# Substitutions in a minibinder for a Pedobacter transferase

The target is a 4'-phosphopantetheinyl transferase domain-containing protein from Pedobacter.

Target sequence: MLGNDIVDLDLAKIQSNWRRKNYLDKIFTTEEQLLISSAKRPDEMVWLLWSMKESAYKIYNRKTGIRNFAPKSLNCTIYPNNDQIKGTVSIDNDTYFTKSDIQLQYIHTIAAPIYGKLEKIKVTIYQSPNHPGDYRSTKPGCVSHHGQYLALVY

Starting binder: MTEAEIKALAREYVKERGMDKQYGPDAKMEVTVIDVDNDDGDALVYVSWSYPDDDDDDDYMVGEVVFFIDLN

This is the structural model for those sequences.
């Protein structure tokens, strides 16, 4: 099993006001909020952490059948050493390994339950209008579509 | 306001803003209420879209959004 999530950063600014009262408290742990407040670009950190939670939740949801999205239960840790950031997401007794690609206009995060599988995931990102109409027939392991970006992972 | 009413309001919010248009007509929309704040009069909702997986009949999610709904 594998997960992904892509965030169209321009669209995210329109759809969500993360500076609204209680937004951070309802979605992020205290430790994650410290990462956001201390980041050079707090907006970027918000969507990075969000994409980590989503990519891991997609695996957790398929594995367990649990349909209750509880974002504060998805505990993120980041190991920032370069533009491609690695981390983990922990929920219950499960740990998922993440790798994130941060670009000017989007953030894309992939997740796997085994670190070695993370390095083997193939990523294809399309930008509107240049993406396939029938991408599901290619049997991607996970799909994420946000705004103008469609991300497939195999 | 009941959870069912909050979910109905969230579905209206999504349709009014065309948030569901990028997903095909066979995508299933689910609403989860993350938090209800009666003192502030809002709710935080998570909306996701899923397609059925033909091989094992499991759904898999293709999109999601989180936003506040005003309750009053």
């Amino acid at each position: 099993m594998l997960g992904n999530d892509i965030v169209d950063l321009d669209l995210a600014k329109i759809q969500s006001n993360w500076r609204r009262k209680n937004y951070l408290d309802k979605i992020f742990t205290t430790e994650e909020q410290l990462l956001i407040s201390s980041a050079k670009r707090p907006d970027e950190m918000v969507w990075l952490l969000w994409s980590m939670k989503e990519s891991a939740y997609k695996i957790y949801n398929r594995k367990t059948g649990i349909r209750n999205f509880a974002p504060k239960s998805l505990n993120c840790t980041i190991y920032p050493n370069n533009d491609q950031i690695k981390g983990t997401v922990s929920i219950d007794n499960d740990t998922y390994f993440t790798k994130s690609d941060i670009q000017l206009q989007y953030i894309h995060t992939i997740a796997a339950p085994i670190y070695g599988k993370l390095e083997k995931i193939k990523v294809t990102i399309y930008q509107s209008p240049n993406h396939p109409g029938d991408y599901r027939s290619t049997k991607p392991g996970c799909v994420s579509h946000h705004g103008q970006y469609l991300a497939l992972v195999y | 306001m009941t959870e069912a009413e909050i979910k109905a309001l969230a579905r209206e919010y999504v349709k009014e803003r065309g948030m569901d248009k990028q997903y095909g007509p066979d995508a299933k929309m689910e609403v989860t209420v993350i938090d209800v704040d009666n003192d502030d009069g809002d709710a935080l909702v998570y909306v996701s879209w899923s397609y059925p997986d033909d091989d094992d009949d499991d759904d898999y999610m293709v999109g999601e959004v989180v936003f506040f709904i005003d309750l009053n």

Every structure here is computed, and every verdict on binding comes from a prediction about the interface, not from a measurement.

## Q22→E

Q22→E is predicted to be harmless. This binder loop residue rests against the target's H145, and glutamate keeps that contact while adding a hydrogen bond to the backbone of target G147. The two side chains are similar in shape, which may be why little changes. The starting design remains the running best.

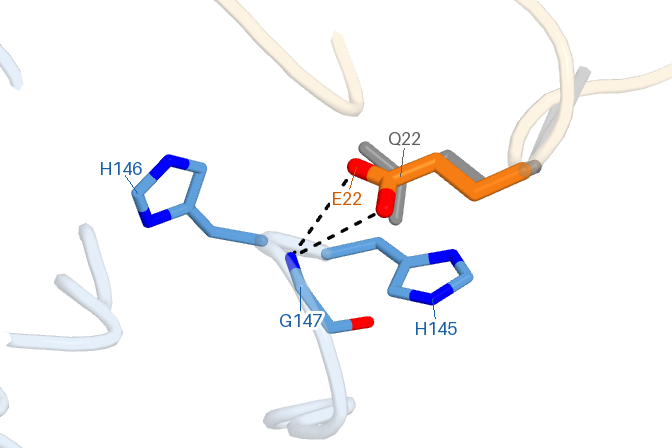
Q22→E beside target H145, H146 and G147, with the old side chain gray, the new one orange and target residues blue. In every panel, a dashed line is a polar contact in that particular model; the text counts only contacts that most of the models share.

## D37→E and P52→L

Together, D37→E and P52→L come out neutral in the prediction and are not kept. On the binder's first strand, D37 only grazes target N22 and K26, whereas the longer glutamate forms a salt bridge with K26. Binder D42 loses its own bridge to that lysine, however. Likewise, loop residue 52 gives up a backbone hydrogen bond to target R136 while binder V66 gains one to target S16. The gains and losses may simply cancel.

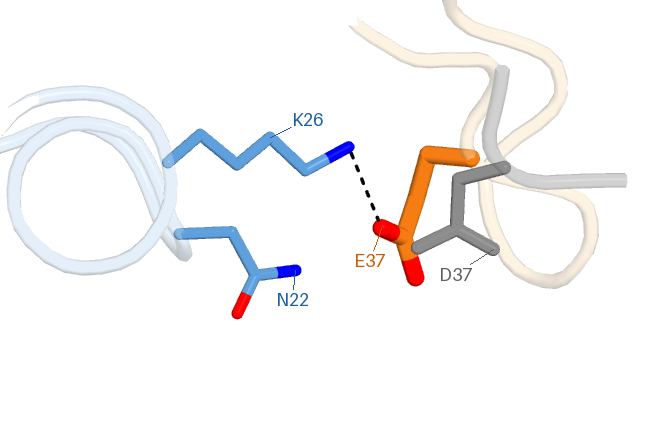
D37→E with target N22 and K26.

## L44→S and Y46→F

The mutant combining L44→S and Y46→F is predicted to be harmful. Both sit on the second strand. Leucine lies against target K26 and I27, but the small serine hardly reaches K26. Phenylalanine stays among the target's aromatics, including W50 and F69, yet lacks the hydroxyl that bonded to target E54. Either loss could be responsible.

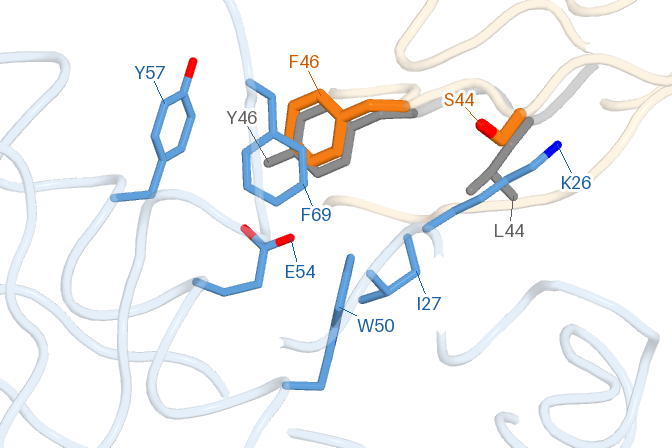
Y46→F and L44→S with target K26, I27, W50, E54 and F69.

## D37→K

Reversing a charge with D37→K is predicted to do harm. Aspartate's light touch on target N22 and K26 gives way to no lasting contact, and a new salt bridge from binder D59 to target R67 does not compensate. A positive side chain is probably unwelcome near the target's R20, K21 and K26.

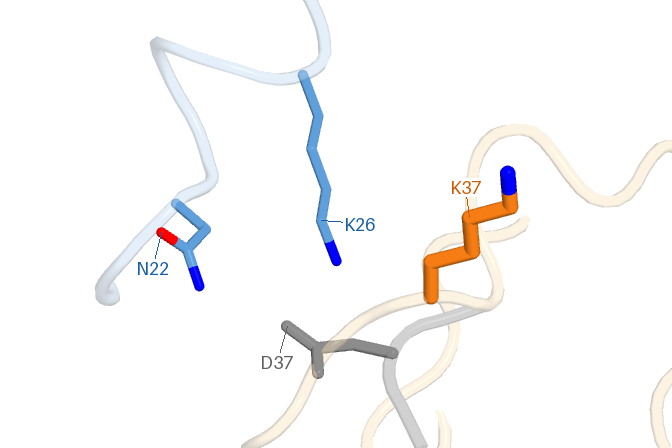
D37→K with target N22 and K26.

## E30→D and Y51→H

E30→D with Y51→H is predicted to be harmless, and neither is adopted. Shortening residue 30 on the first strand removes only a faint contact with target R67. On the second strand, histidine leans on target R136 as tyrosine did and adds a hydrogen bond to it, with no net benefit for the pair.

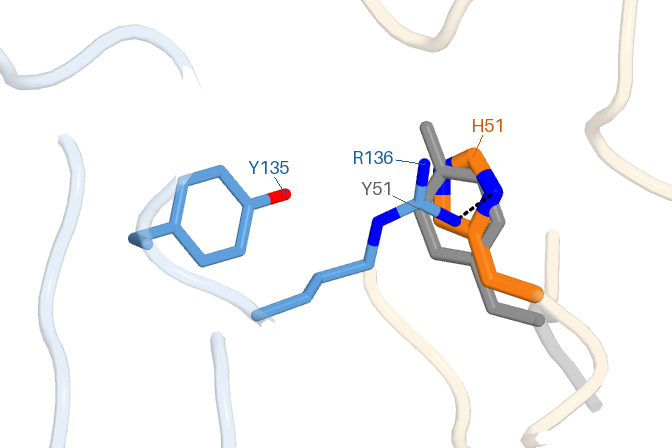
Y51→H beside target Y135 and R136.

## D37→Q and D55→N

The prediction marks D37→Q plus D55→N as harmful. Both replace an acid with a neutral amide. Q37 bonds to the backbone of target K21, and loop residue 55 trades its salt bridge with target K139 for packing and a bond to that residue's backbone. Binder D40 also lets go of target K21 and N22, and binder I34 of target P71. The new hydrogen bonds may be poor replacements for the lost charge pairs.

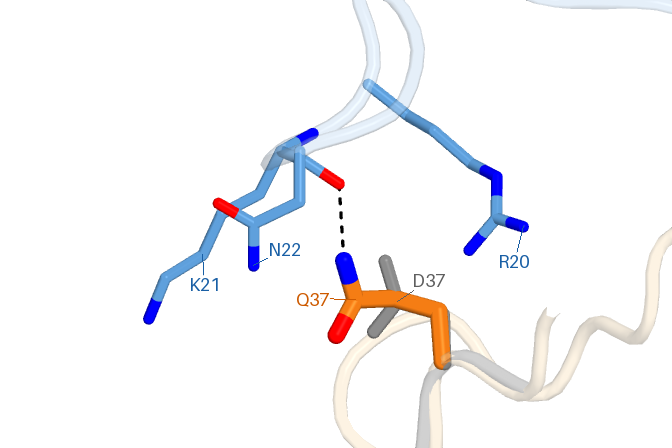
D37→Q near target R20, K21 and N22, with the old binder overlaid on the new pose.

## Y60→R

Y60→R is predicted to be helpful. Tyrosine on the third strand lies against target V143. Arginine instead runs alongside target R62 and hydrogen-bonds to the backbone of target P140 and G141. Its long side chain is well suited to reaching backbone carbonyls, and those bonds appear to outweigh the nearby positive charge. This mutant becomes the running best.

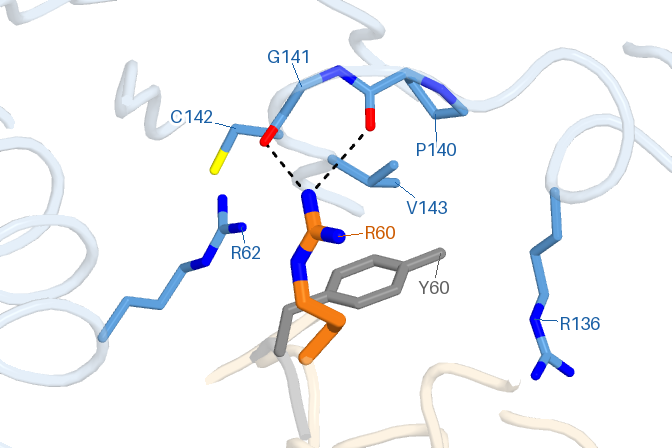
Y60→R among target R62, P140, G141 and V143.

## M61→I

M61→I makes no appreciable predicted difference and is not carried forward. Methionine on the third strand touches target Y57, and the branched isoleucine touches both Y57 and K58. Elsewhere, binder Q22 loses a bond to the backbone of target G147. Either hydrophobic side chain seems adequate.

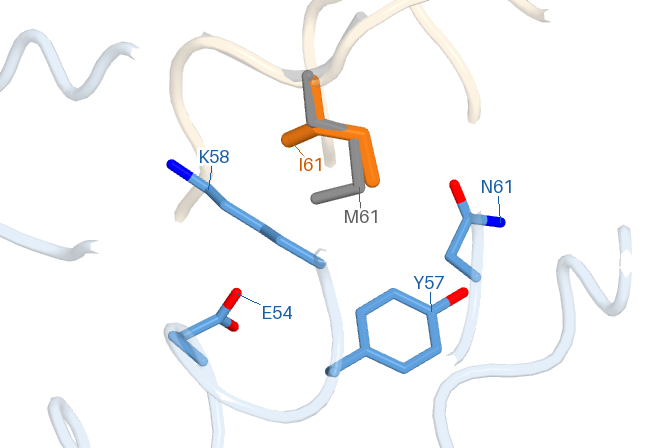
M61→I beside target Y57 and K58.

## D42→N and L44→E

D42→N with L44→E is predicted to be severely harmful. The binder can no longer be placed reliably, so there are no new contacts to read. In the running best, these second-strand residues supply salt bridges to target R20 and K26 (from D42) and packing against target K26 and I27 (from L44). Removing the bridges while pushing a charge toward nonpolar I27 plausibly disrupts the whole patch.

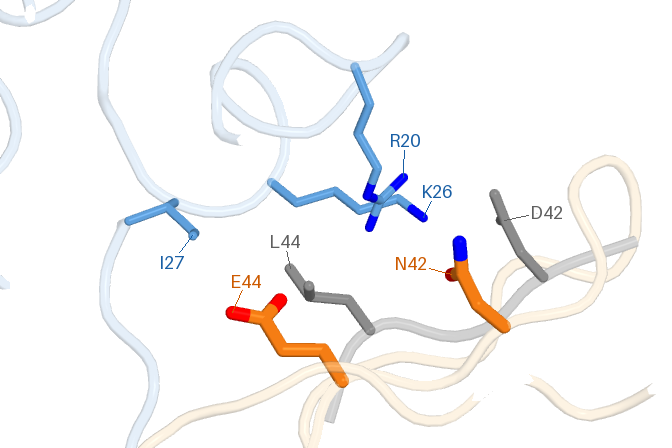
L44→E and D42→N with target R20, K26 and I27.

## D59→S and F68→M

Pairing D59→S with F68→M is harmful in the prediction. Loop residue 59 skims target R67 before and after, and methionine on the third strand meets target R20, Y23 and K26 just as phenylalanine did. Binder E64 even gains a salt bridge with target K58. The contacts do not explain the setback.

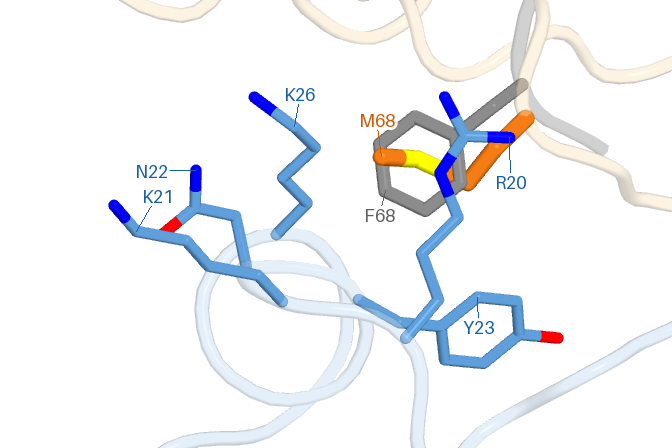
F68→M beside target R20, Y23 and K26.

## T32→Q and F68→H

T32→Q and F68→H are jointly predicted to be helpful. On the first strand, threonine scarcely reaches the target loop from R67 to F69. The longer glutamine settles against it, hydrogen-bonding to N68 and the backbone of F69. Histidine keeps a ring against target R20 and Y23, leaves K26, and bonds to the backbone of target K21. Nearby, binder D37 switches its salt bridge from target K26 to K21. Either substitution could account for the gain, and both join the running best.

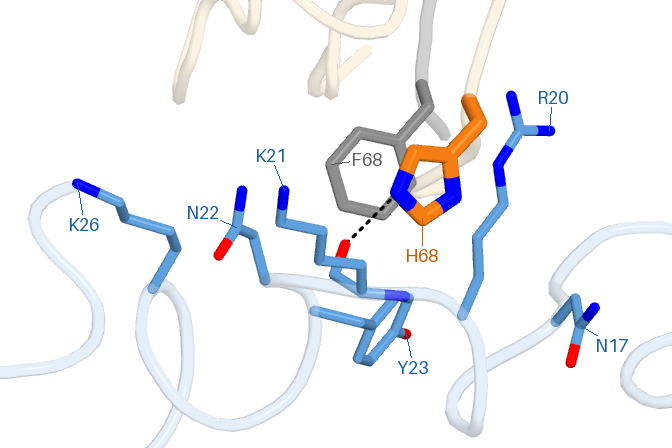
F68→H with target R20, K21, Y23 and K26.

## Y46→R

Y46→R is predicted to be harmful. The binder's tyrosine nestles against target W50, E54 and F69 and hydrogen-bonds to E54. Arginine makes a salt bridge with E54 and keeps F69 but loses W50, while binder E64 loses its bridge to target K58. This partly aromatic site seems to value a ring above a charge pair.

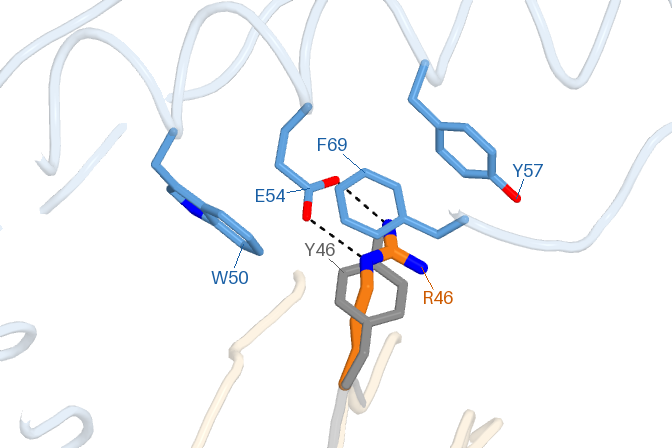
Y46→R among target W50, E54, Y57 and F69.

## Q22→F

The prediction treats Q22→F as harmless, leaving the running best unchanged. Glutamine touches target H145 and bonds to its backbone. Phenylalanine covers target H145 and G147 and bonds to H145 through its own backbone. With glutamate also tolerated, this loop position looks permissive.

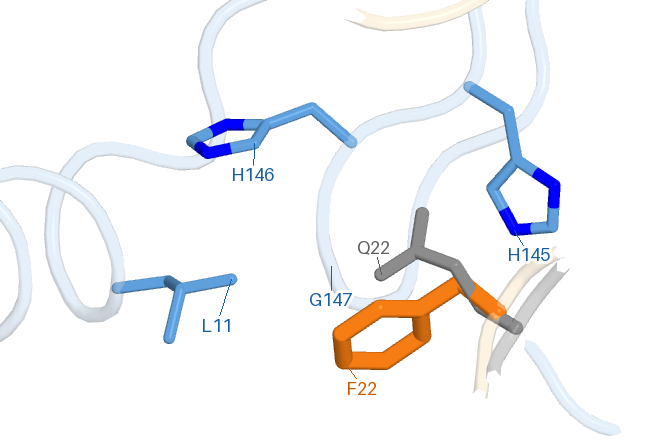
Q22→F beside target H145, H146 and G147.

## D53→F

D53→F is predicted to be neutral and is not kept. The loop aspartate has no persistent partner, whereas phenylalanine lies against target R136, P140 and V143. Why this added packing brings no benefit is unclear from the contacts.

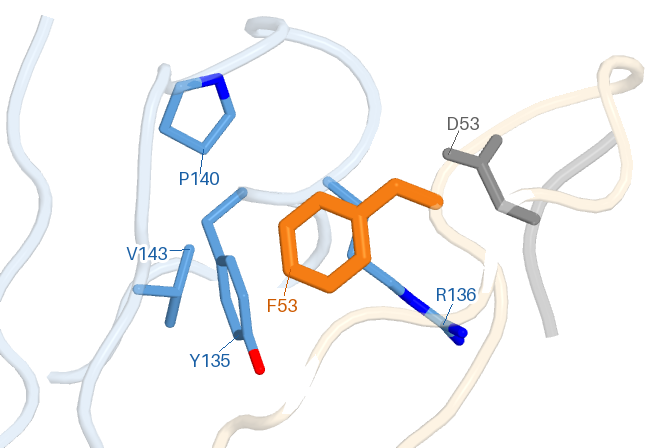
D53→F near target R136, P140 and V143, with the old binder overlaid on the new pose.

## D35→Y and V62→E

Predicted harm follows from D35→Y with V62→E. On the first strand, tyrosine spreads over target Y23, K26 and I27 but forfeits the salt bridge to K26. On the third, glutamate retains valine's contacts with target V143 and H145, adding a hydrogen bond to target Y135 and a salt bridge with R136. Binder D26 loses its own bridge to R136, so that gain may be only an exchange, and binder Y23 loses its bond to the H145 backbone.

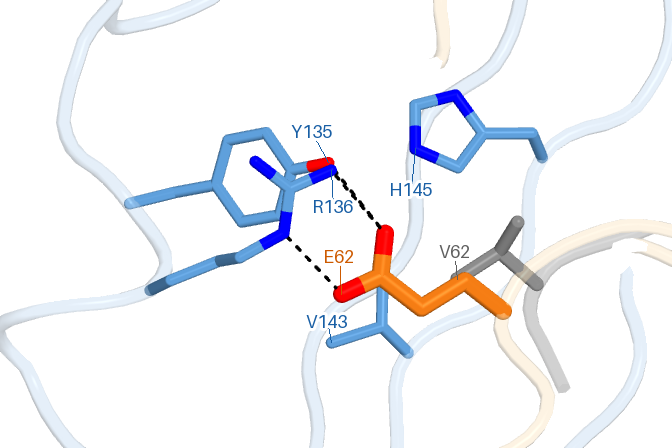
V62→E with target Y135, R136, V143 and H145.

## S50→T and E64→P

S50→T plus E64→P is predicted to be harmful. Threonine on the second strand drops serine's hydrogen bond to target R67. Proline touches target W50 and E54 and removes an acid from beside target D5 and E54, but it sacrifices the salt bridge to target K58. Lacking a backbone NH, it may also distort the third strand.

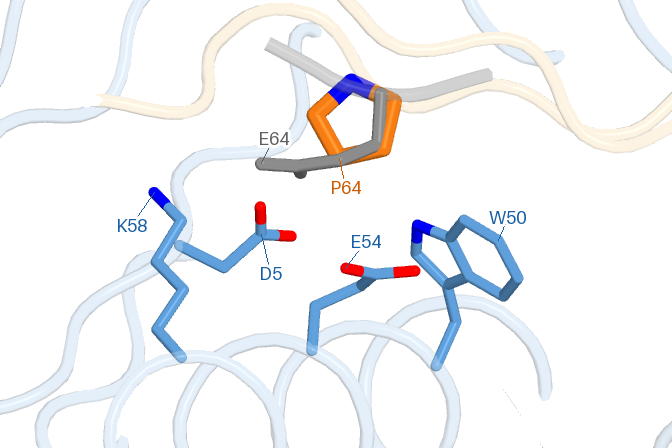
E64→P among target D5, W50, E54 and K58.

## G24→L and V66→A

G24→L with V66→A is helpful in the prediction, and both enter the running best. The loop glycine has no regular contact, and leucine only brushes target R136. On the third strand, alanine preserves valine's backbone hydrogen bond to target S16 and its packing against target Y23 and W50. These nearly unchanged contacts leave the gain unexplained.

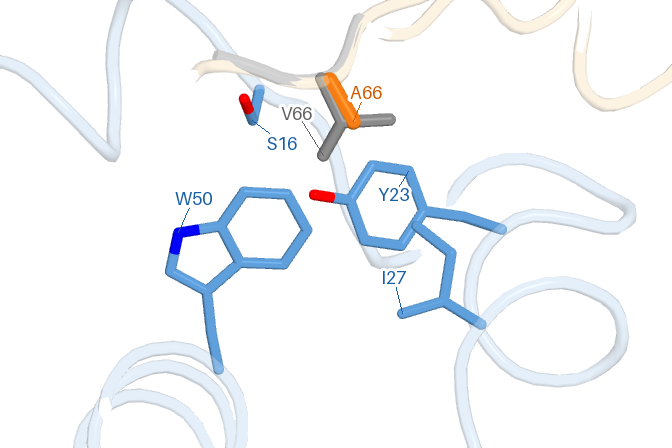
V66→A with target S16, Y23, I27 and W50.

## M61→I on the updated binder

In this new background, M61→I is again predicted to be harmless. Methionine now touches target Y57, K58, N61 and R67, and isoleucine retains all but N61, suggesting that this contact is dispensable. The running best keeps methionine.

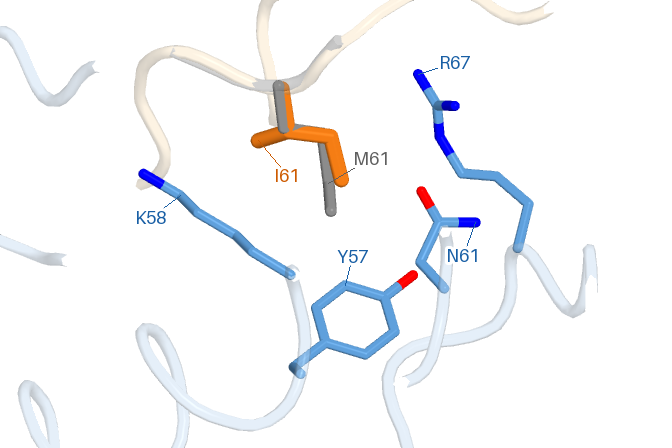
M61→I among target Y57, K58, N61 and R67.

## I34→L and D59→P

I34→L and D59→P leave the prediction about level and are not adopted. Isoleucine on the first strand only grazes target K26, while leucine sits against target I27. In the loop, proline loses aspartate's backbone hydrogen bond to target R67, and binder S50 and M61 lose contacts with that arginine too. Better packing in one place may offset the looser hold in another.

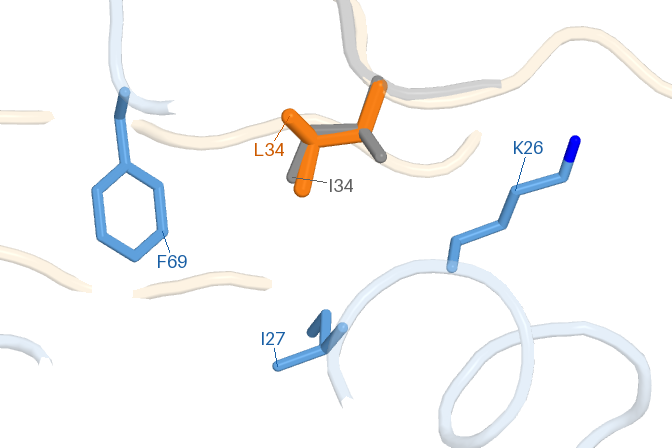
I34→L with target K26, I27 and F69.

## The overall best design

The best design carries G24→L, T32→Q, Y60→R, V66→A and F68→H, and is predicted to bind far better than the start.

Final binder: MTEAEIKALAREYVKERGMDKQYLPDAKMEVQVIDVDNDDGDALVYVSWSYPDDDDDDDRMVGEVAFHIDLN

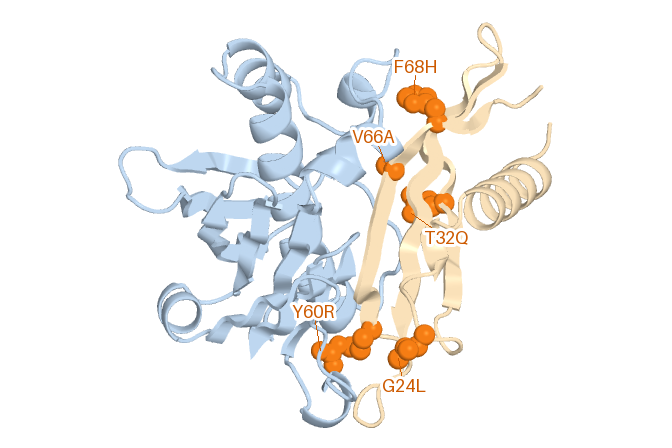
The whole final complex, with the target pale blue, the binder pale orange and side chains that differ from the start as orange spheres.

## What this target wants from a binder

The predictions favor acids facing the target's basic residues. Binder D35, D37, D40, D42 and D70 serve the patch formed by target R20, K21 and K26, while binder D26 and D55 pair with target R136 and K139.

They also favor a hydrophobic center, with binder L44 against target Y23 and I27, and binder Y46 offering a ring to target W50 and F69 and a hydroxyl to E54. On the binder's third strand, methionine or isoleucine suits position 61, V62 pairs its backbone with target H145, and alanine suffices at 66.

Around that center, the favored designs use polar side chains that reach the backbone of target loops. Binder R60 is the clearest case, with Q32 and H68 supported as a pair. Binder positions 22 and 53 appear tolerant.

The predictions argue against a positive charge at binder position 37 or 46. Less certainly, since these changes come in pairs, they also disfavor a polar residue at 44, proline at 64, methionine at 68 and the removal of salt-bridging acids. Extra contacts alone do not ensure a predicted gain, particularly when they take a partner from another binder residue.